Fitting a nanobody to a bacterial L,D-transpeptidase domain

This site posed a problem of mixed chemistry. Its aromatic and aliphatic side chains offered greasy surface to cover, but they lay among acidic and basic residues, many of them on loops. A binder had to bury the nonpolar patches without stranding the nearby charges away from water or a partner.

The target was an L,D-TPase catalytic domain-containing protein from Bacteroidales: MPMATLRAQEEKADGTNRVIVSKQDMRITVLCPQGDTLAVFPIACGRNYGDKQQEWDFRTPEGHFVIESVEDTSLWPRDSTRQETPGEIYGPRFFRLKTPGFTGIGIHGTANPQVIPGRITMGCIRLSNEDLKAFSRLVDVDTRVDILPDKGRECGSLSKLARDDDY

The starting binder was a nanobody of 115 residues: EVQLVESGGGLVQTGDSLRLSCAASGSISRSAIMAWFRQAPGKQRELVARVRNDGSAGYADFAKVRFTISRDTAKQTVYLQMSSLRPEDTAVYYCAVIQYLDAYWGQGTQVTVSS

Numbering runs sequentially along each chain and follows no antibody scheme. All structures and outcomes here were computed, and only experiments could confirm them.

In the starting model, the binder's CDR3 loop reached target Y90, H108 and R126, while CDR1 lay beside target D79 and T81. Residues from all three CDRs and the framework gathered around target W56 and F58. Each candidate was built on the current lead, initially this starting design, and compared with it.

1. The first candidate combined R30->S and I33->V in CDR1 with R50->K in CDR2, and it came out level in the prediction. Binder S30 still lay against target T81 and added a backbone hydrogen bond to it. V33 and K50 both kept contact with target W56, which framework L47 now also reached, and K50 formed a salt bridge with target E55. The added contacts brought no net benefit, so the starting design stayed.

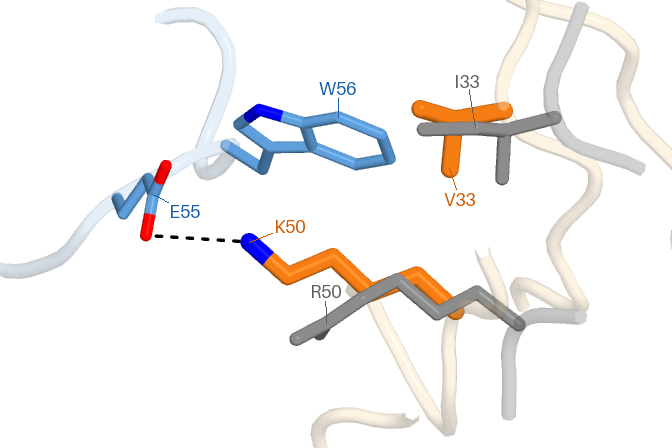
R50->K and I33->V beside target E55 and W56, with old side chains in gray, new ones in orange and target residues in blue. The close-ups each come from a single predicted structure, whose polar contacts are dashed; the discussion ignores those that don't recur across predictions.

2. With Y100->I in CDR3, the modelled interface deteriorated. The tyrosine had rested against target D79, R82, I89 and Y90, whereas the isoleucine variant could not be placed reliably. A short, branched, wholly nonpolar side chain may have been a poor match for this partly charged spot. The replacement was dropped.

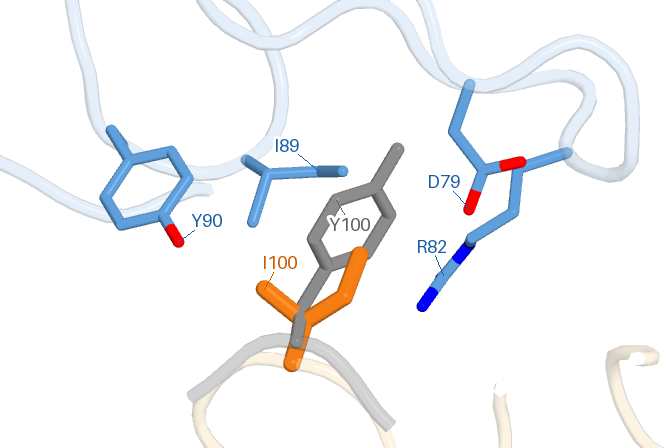
Y100->I with target D79, R82, I89 and Y90.

3. S29->I in CDR1, together with L101->I and D102->E in CDR3, outperformed the starting design in silico. Binder position 29 gave up a hydrogen bond to target D79 and only grazed R82. I101 kept leucine's packing against target Y90 and H108 and its backbone hydrogen bond to R126, and it also packed against that arginine. The longer E102 preserved the salt bridge to target R126. Snugger packing at 101 was a plausible contributor, though the credit could not be divided. This candidate became the current lead.

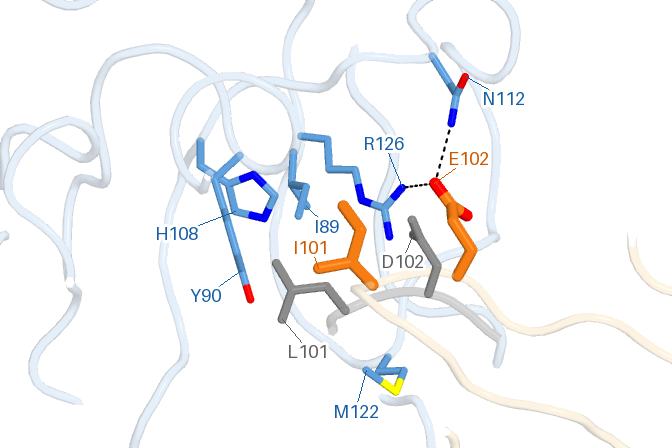
L101->I and D102->E among target I89, Y90, H108, N112, M122 and R126.

4. Making I29->S, I101->R and E102->N together was expected to reduce affinity sharply. No dependable binding pose emerged. In the current lead, I29 had brushed target R82, while I101 and E102 had both engaged R126. Adding a positive charge near that arginine while removing its acidic partner looked unfavorable, but no single replacement could be blamed from this result. None was kept.

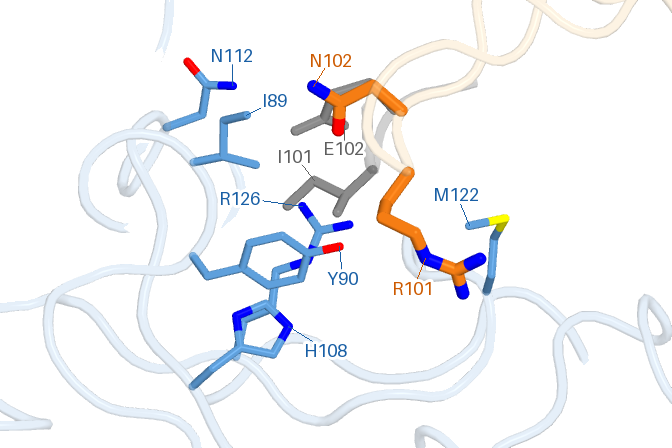
I101->R and E102->N laid onto the earlier design's pose, near target Y90, H108 and R126.

5. E102->N on its own also came out far behind in the prediction. Binder E102 had formed a salt bridge with target R126, and the asparagine variant had no convincing pose. Asparagine can make hydrogen bonds but carries no charge. Since the similarly sized aspartate had managed the same bridge, charge seemed more important here than length. Glutamate stayed.

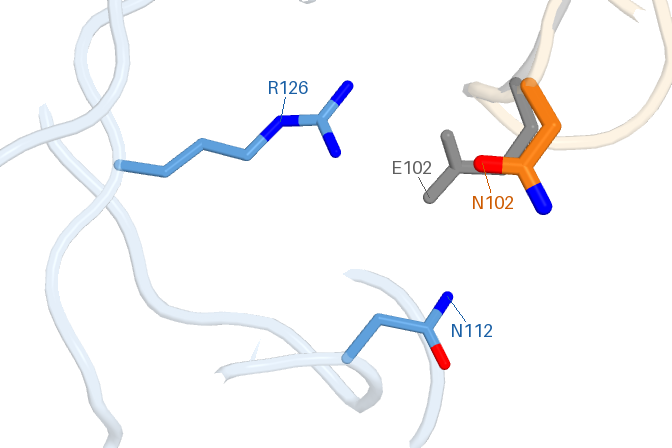
E102->N laid onto the earlier design's pose, beside target N112 and R126.

6. The modelled interface improved with I98->V in CDR3. Valine, one methylene smaller, packed against target W56 and M122 just as isoleucine had. The unchanged partners did not explain the gain, although a smaller hydrophobic group may have fitted there with less crowding. V98 joined the current lead.

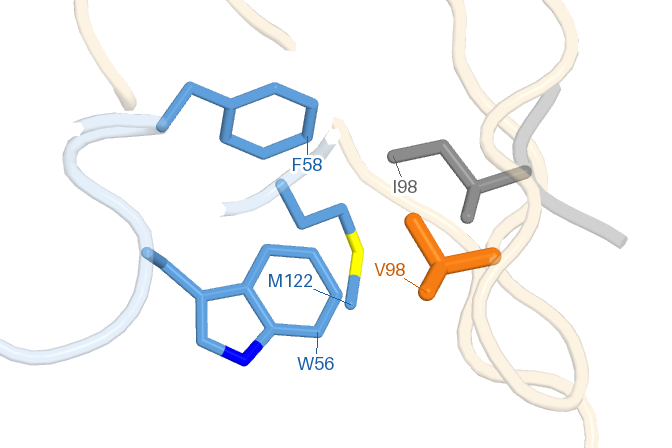
I98->V with target W56, F58 and M122.

7. The candidate carrying R50->I in CDR2 underperformed badly in silico. The arginine had lain against target W56, and with isoleucine the binder's placement became uncertain. Arginine and lysine both offer a long carbon chain for an indole ring to rest on and a positive tip suited to nearby target E55. Isoleucine lacks both the reach and the charge, which may explain the loss. R50 was retained.

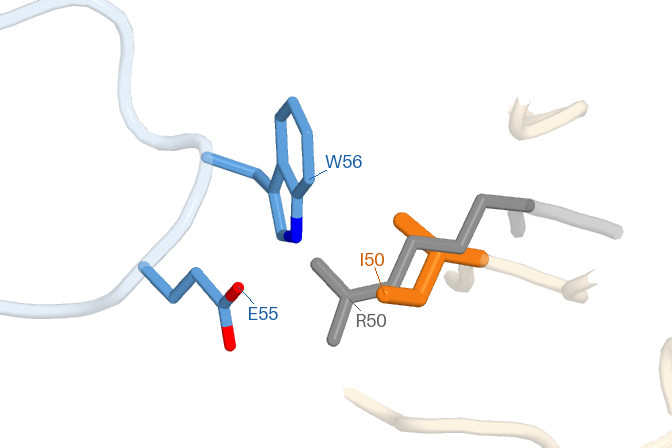
R50->I next to target E55 and W56.

8. Y104->F in CDR3 left the modelled interface about as good as before. Removing the hydroxyl cost a hydrogen bond to target R82, and phenylalanine made no lasting contact with the target. Elsewhere, binder R50 gained a salt bridge to target E55. Either the hydrogen bond mattered little or the two effects offset each other. The current lead kept its tyrosine.

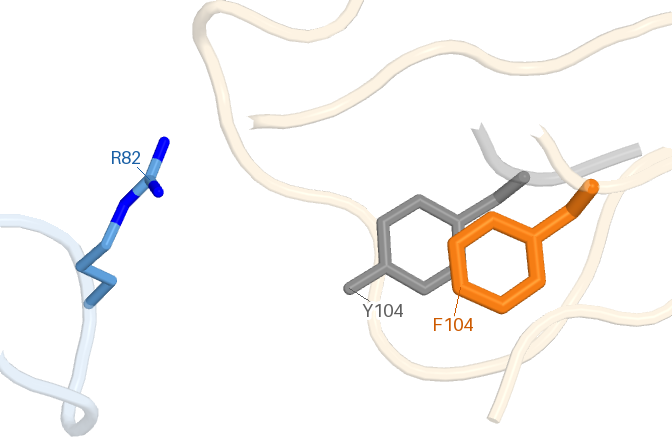
Y104->F near target R82.

9. Pairing R50->I with Y100->F put the next candidate far behind in the prediction. Binder R50 had contacted target W56, and Y100 had packed against target R82, I89 and Y90, but the variant gave no trustworthy pose. Because R50->I had already caused a large setback alone, this said little about phenylalanine at 100. Both replacements were discarded.

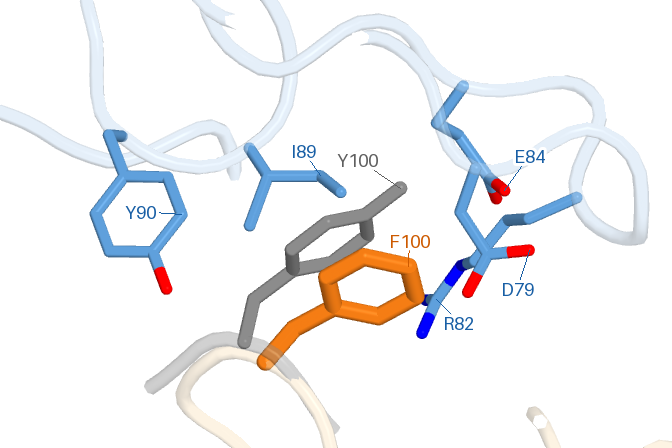
Y100->F with target D79, R82, E84, I89 and Y90.

10. Y100->E was expected to enhance affinity. Glutamate maintained the packing against target R82, I89 and Y90 and added a salt bridge to R82, while binder R30 gained packing against target T81. The new carboxylate also sat near the like charge of target D79, a cost apparently outweighed by the gains. Alongside the isoleucine result, this suggested that the position favored reach and a polar end over plain hydrophobicity. E100 was carried forward.

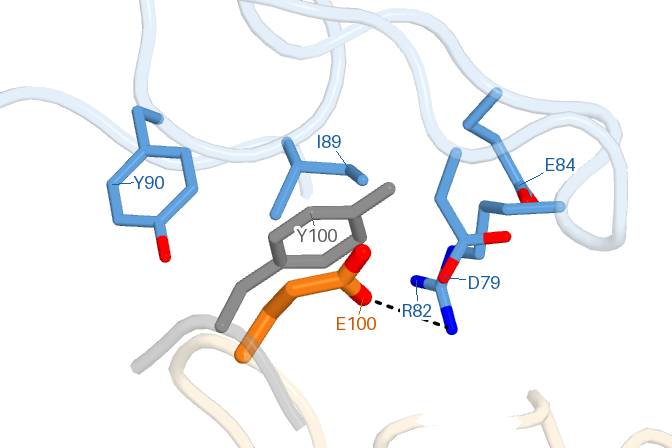
Y100->E with target D79, R82, E84, I89 and Y90.

11. I29->S, E100->Y and I101->L restored three starting residues, and the modelled interface deteriorated markedly. S29 recovered its hydrogen bond to target D79 but lost contact with T81. Y100 made hydrogen bonds to target D79 and Y90, the latter through its backbone, but could not supply the salt bridge to R82. L101 kept target Y90 and the backbone bond to R126, yet no longer packed against I89, H108 or R126. The extra hydrogen bonds apparently could not repay the lost charge pairing and packing, and the current lead stood.

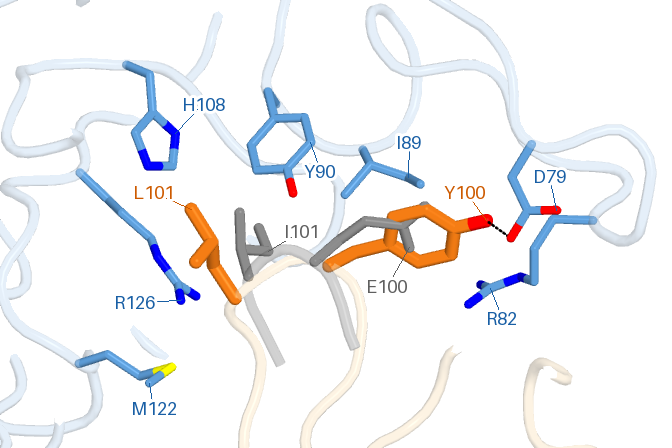
E100->Y and I101->L among target D79, R82, I89, Y90, H108 and R126.

12. A35->S, at the end of CDR1, was expected to reduce affinity greatly. The alanine had only just reached target W56, yet the serine variant lacked a credible pose. So faint a contact did not account for the size of the effect. A hydroxyl may have been unwelcome in a sheltered, nonpolar spot, or may have disturbed the binder's own packing. Alanine remained.

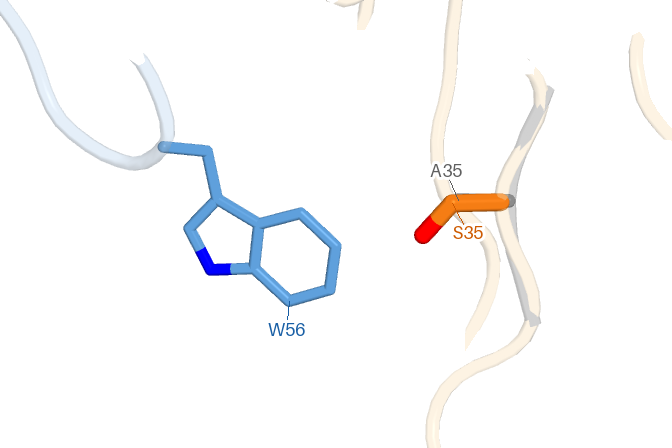
A35->S laid onto the earlier design's pose, beside target W56.

13. S31->D in CDR1 performed on a par with the current lead in silico. The serine had skimmed target D79, while aspartate held no steady contact, as might be expected of one acid near another. Binder R30 also lost its hold on target T81, and E100 its packing against target Y90. These losses hardly registered in the outcome, but nothing was gained and the replacement was set aside.

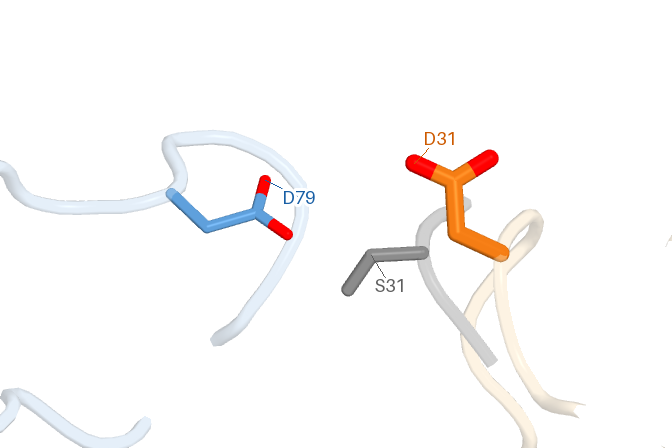
S31->D near target D79.

14. With I101->F, the candidate came out behind in the prediction. Phenylalanine kept the contact with target Y90 and the backbone hydrogen bond to R126, but lost isoleucine's packing against I89, H108 and R126. Binder R30 also lost its backbone bond to target T81. As with leucine in candidate 11, fewer neighbors were engaged, suggesting that isoleucine's branched shape mattered more than hydrophobic bulk. I101 stayed.

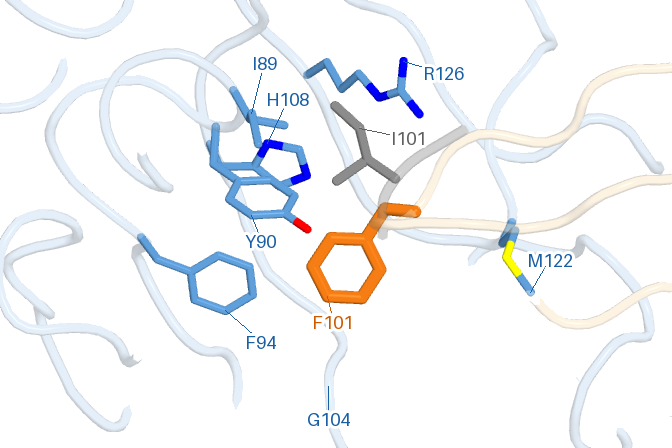
I101->F with target I89, Y90, H108, M122 and R126.

15. The combination of I33->A, R50->Y and E102->K underperformed by a wide margin in silico. The binder shifted on the target. A33 and Y50 still touched target W56, but the salt bridges from position 50 to E55 and from 102 to R126 were gone, and K102 merely grazed target D79 and D166. Binder E100 and A103 lost their packing against target Y90 and F58, respectively. The charge reversal at 102 was a likely contributor given candidate 5, though it was not tested alone. All three were rejected.

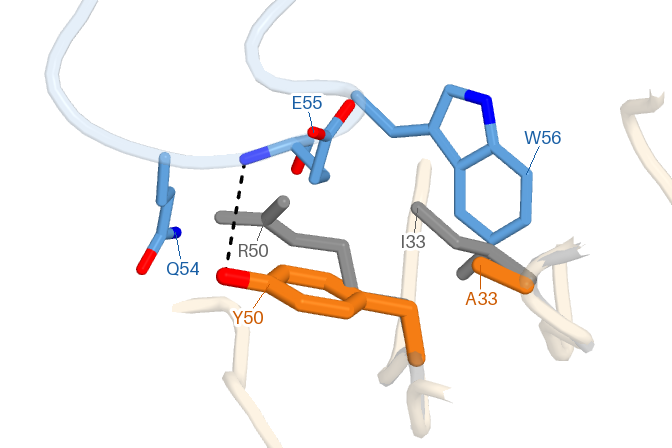
R50->Y and I33->A near target Q54, E55 and W56, with the old binder laid onto the new pose.

16. S31->R was expected to leave affinity essentially unchanged. Where serine had made only glancing contact, arginine packed against target D79 and formed a salt bridge with it. However, binder R30 lost its backbone bond to target T81, and E100 lost both its bridge to target R82 and its packing against Y90. One charge pair seemed to have been traded for another, and S31 was kept.

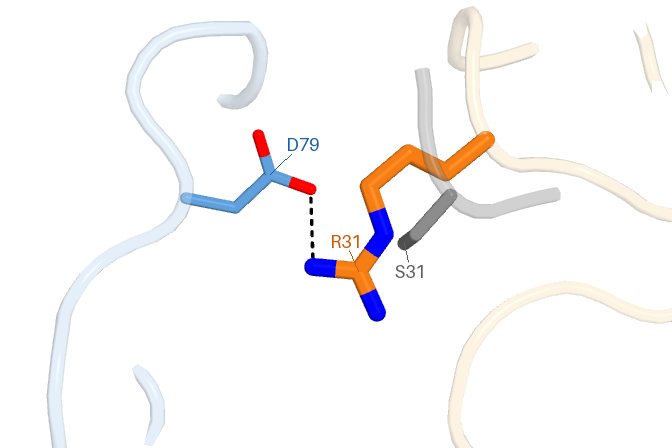
S31->R beside target D79.

17. R30->S and A32->S, both in CDR1, came out ahead in the prediction. S30 gave up arginine's packing against target T81, kept the backbone hydrogen bond to it and added a hydrogen bond to target D79. Binder S31 gained a backbone bond to D79 too, and E102 switched its salt bridge from target R126 to R82. Position 32 had no steady target contact before or after, so any effect there was probably indirect. The loop may have settled better against the target, though neither replacement was isolated. Both were carried forward.

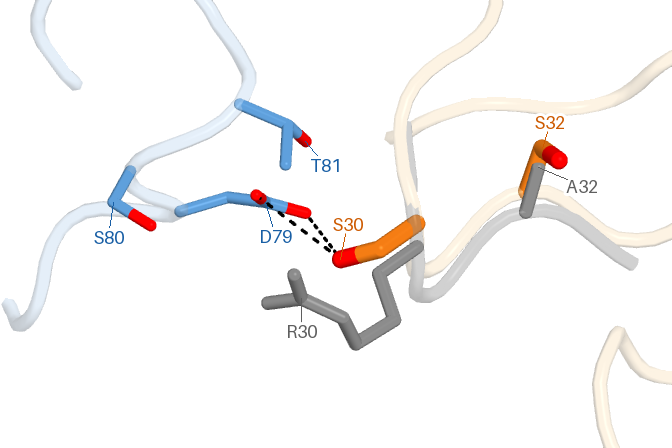
R30->S and A32->S near target D79, S80 and T81.

Candidate 17 was the best design overall, far ahead of the start in silico and with a confidently modelled interface. It carried S29->I, R30->S, A32->S, I98->V, Y100->E, L101->I and D102->E.

Its sequence was: EVQLVESGGGLVQTGDSLRLSCAASGSIISSSIMAWFRQAPGKQRELVARVRNDGSAGYADFAKVRFTISRDTAKQTVYLQMSSLRPEDTAVYYCAVVQEIEAYWGQGTQVTVSS

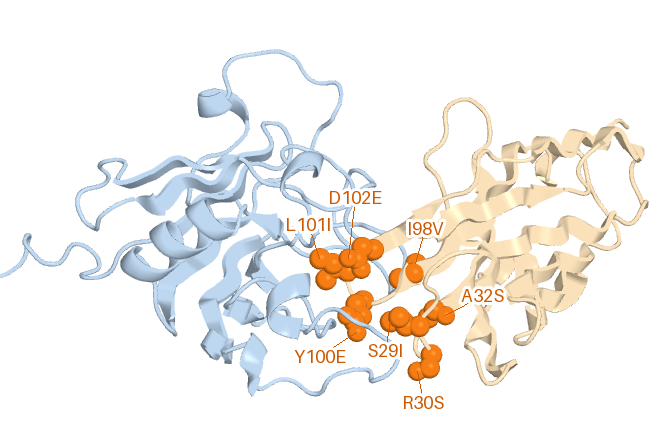
The whole final complex, with the target in pale blue, the binder in pale orange and side chains that differ from the start as orange spheres.

For this target, the predictions favored a binder that combined compact hydrophobic packing with acidic partners for the arginines. In CDR3, that meant valine at 98 against target W56 and M122, and isoleucine at 101 among target I89, Y90, H108 and R126. It also meant glutamate at 100 facing target R82, and an acid at 102, which paired with R126 or R82 depending on the design.

Around target W56, the models favored a long, basic residue at binder position 50 and alanine at 35, supported by I33 and L47. Binder F37, A103 and W105 covered target F58, and Q44 and R45 met target N48 and Y49, though these were never varied. In CDR1, the best model packed I29 against target D79 and R82 and used serines at 30 and 31 to bond with D79, while charge of either sign at 31 brought no gain. The predictions argued against removing the negative charge at 102, against isoleucine at 50 or 100, against phenylalanine at 101 and against serine at 35.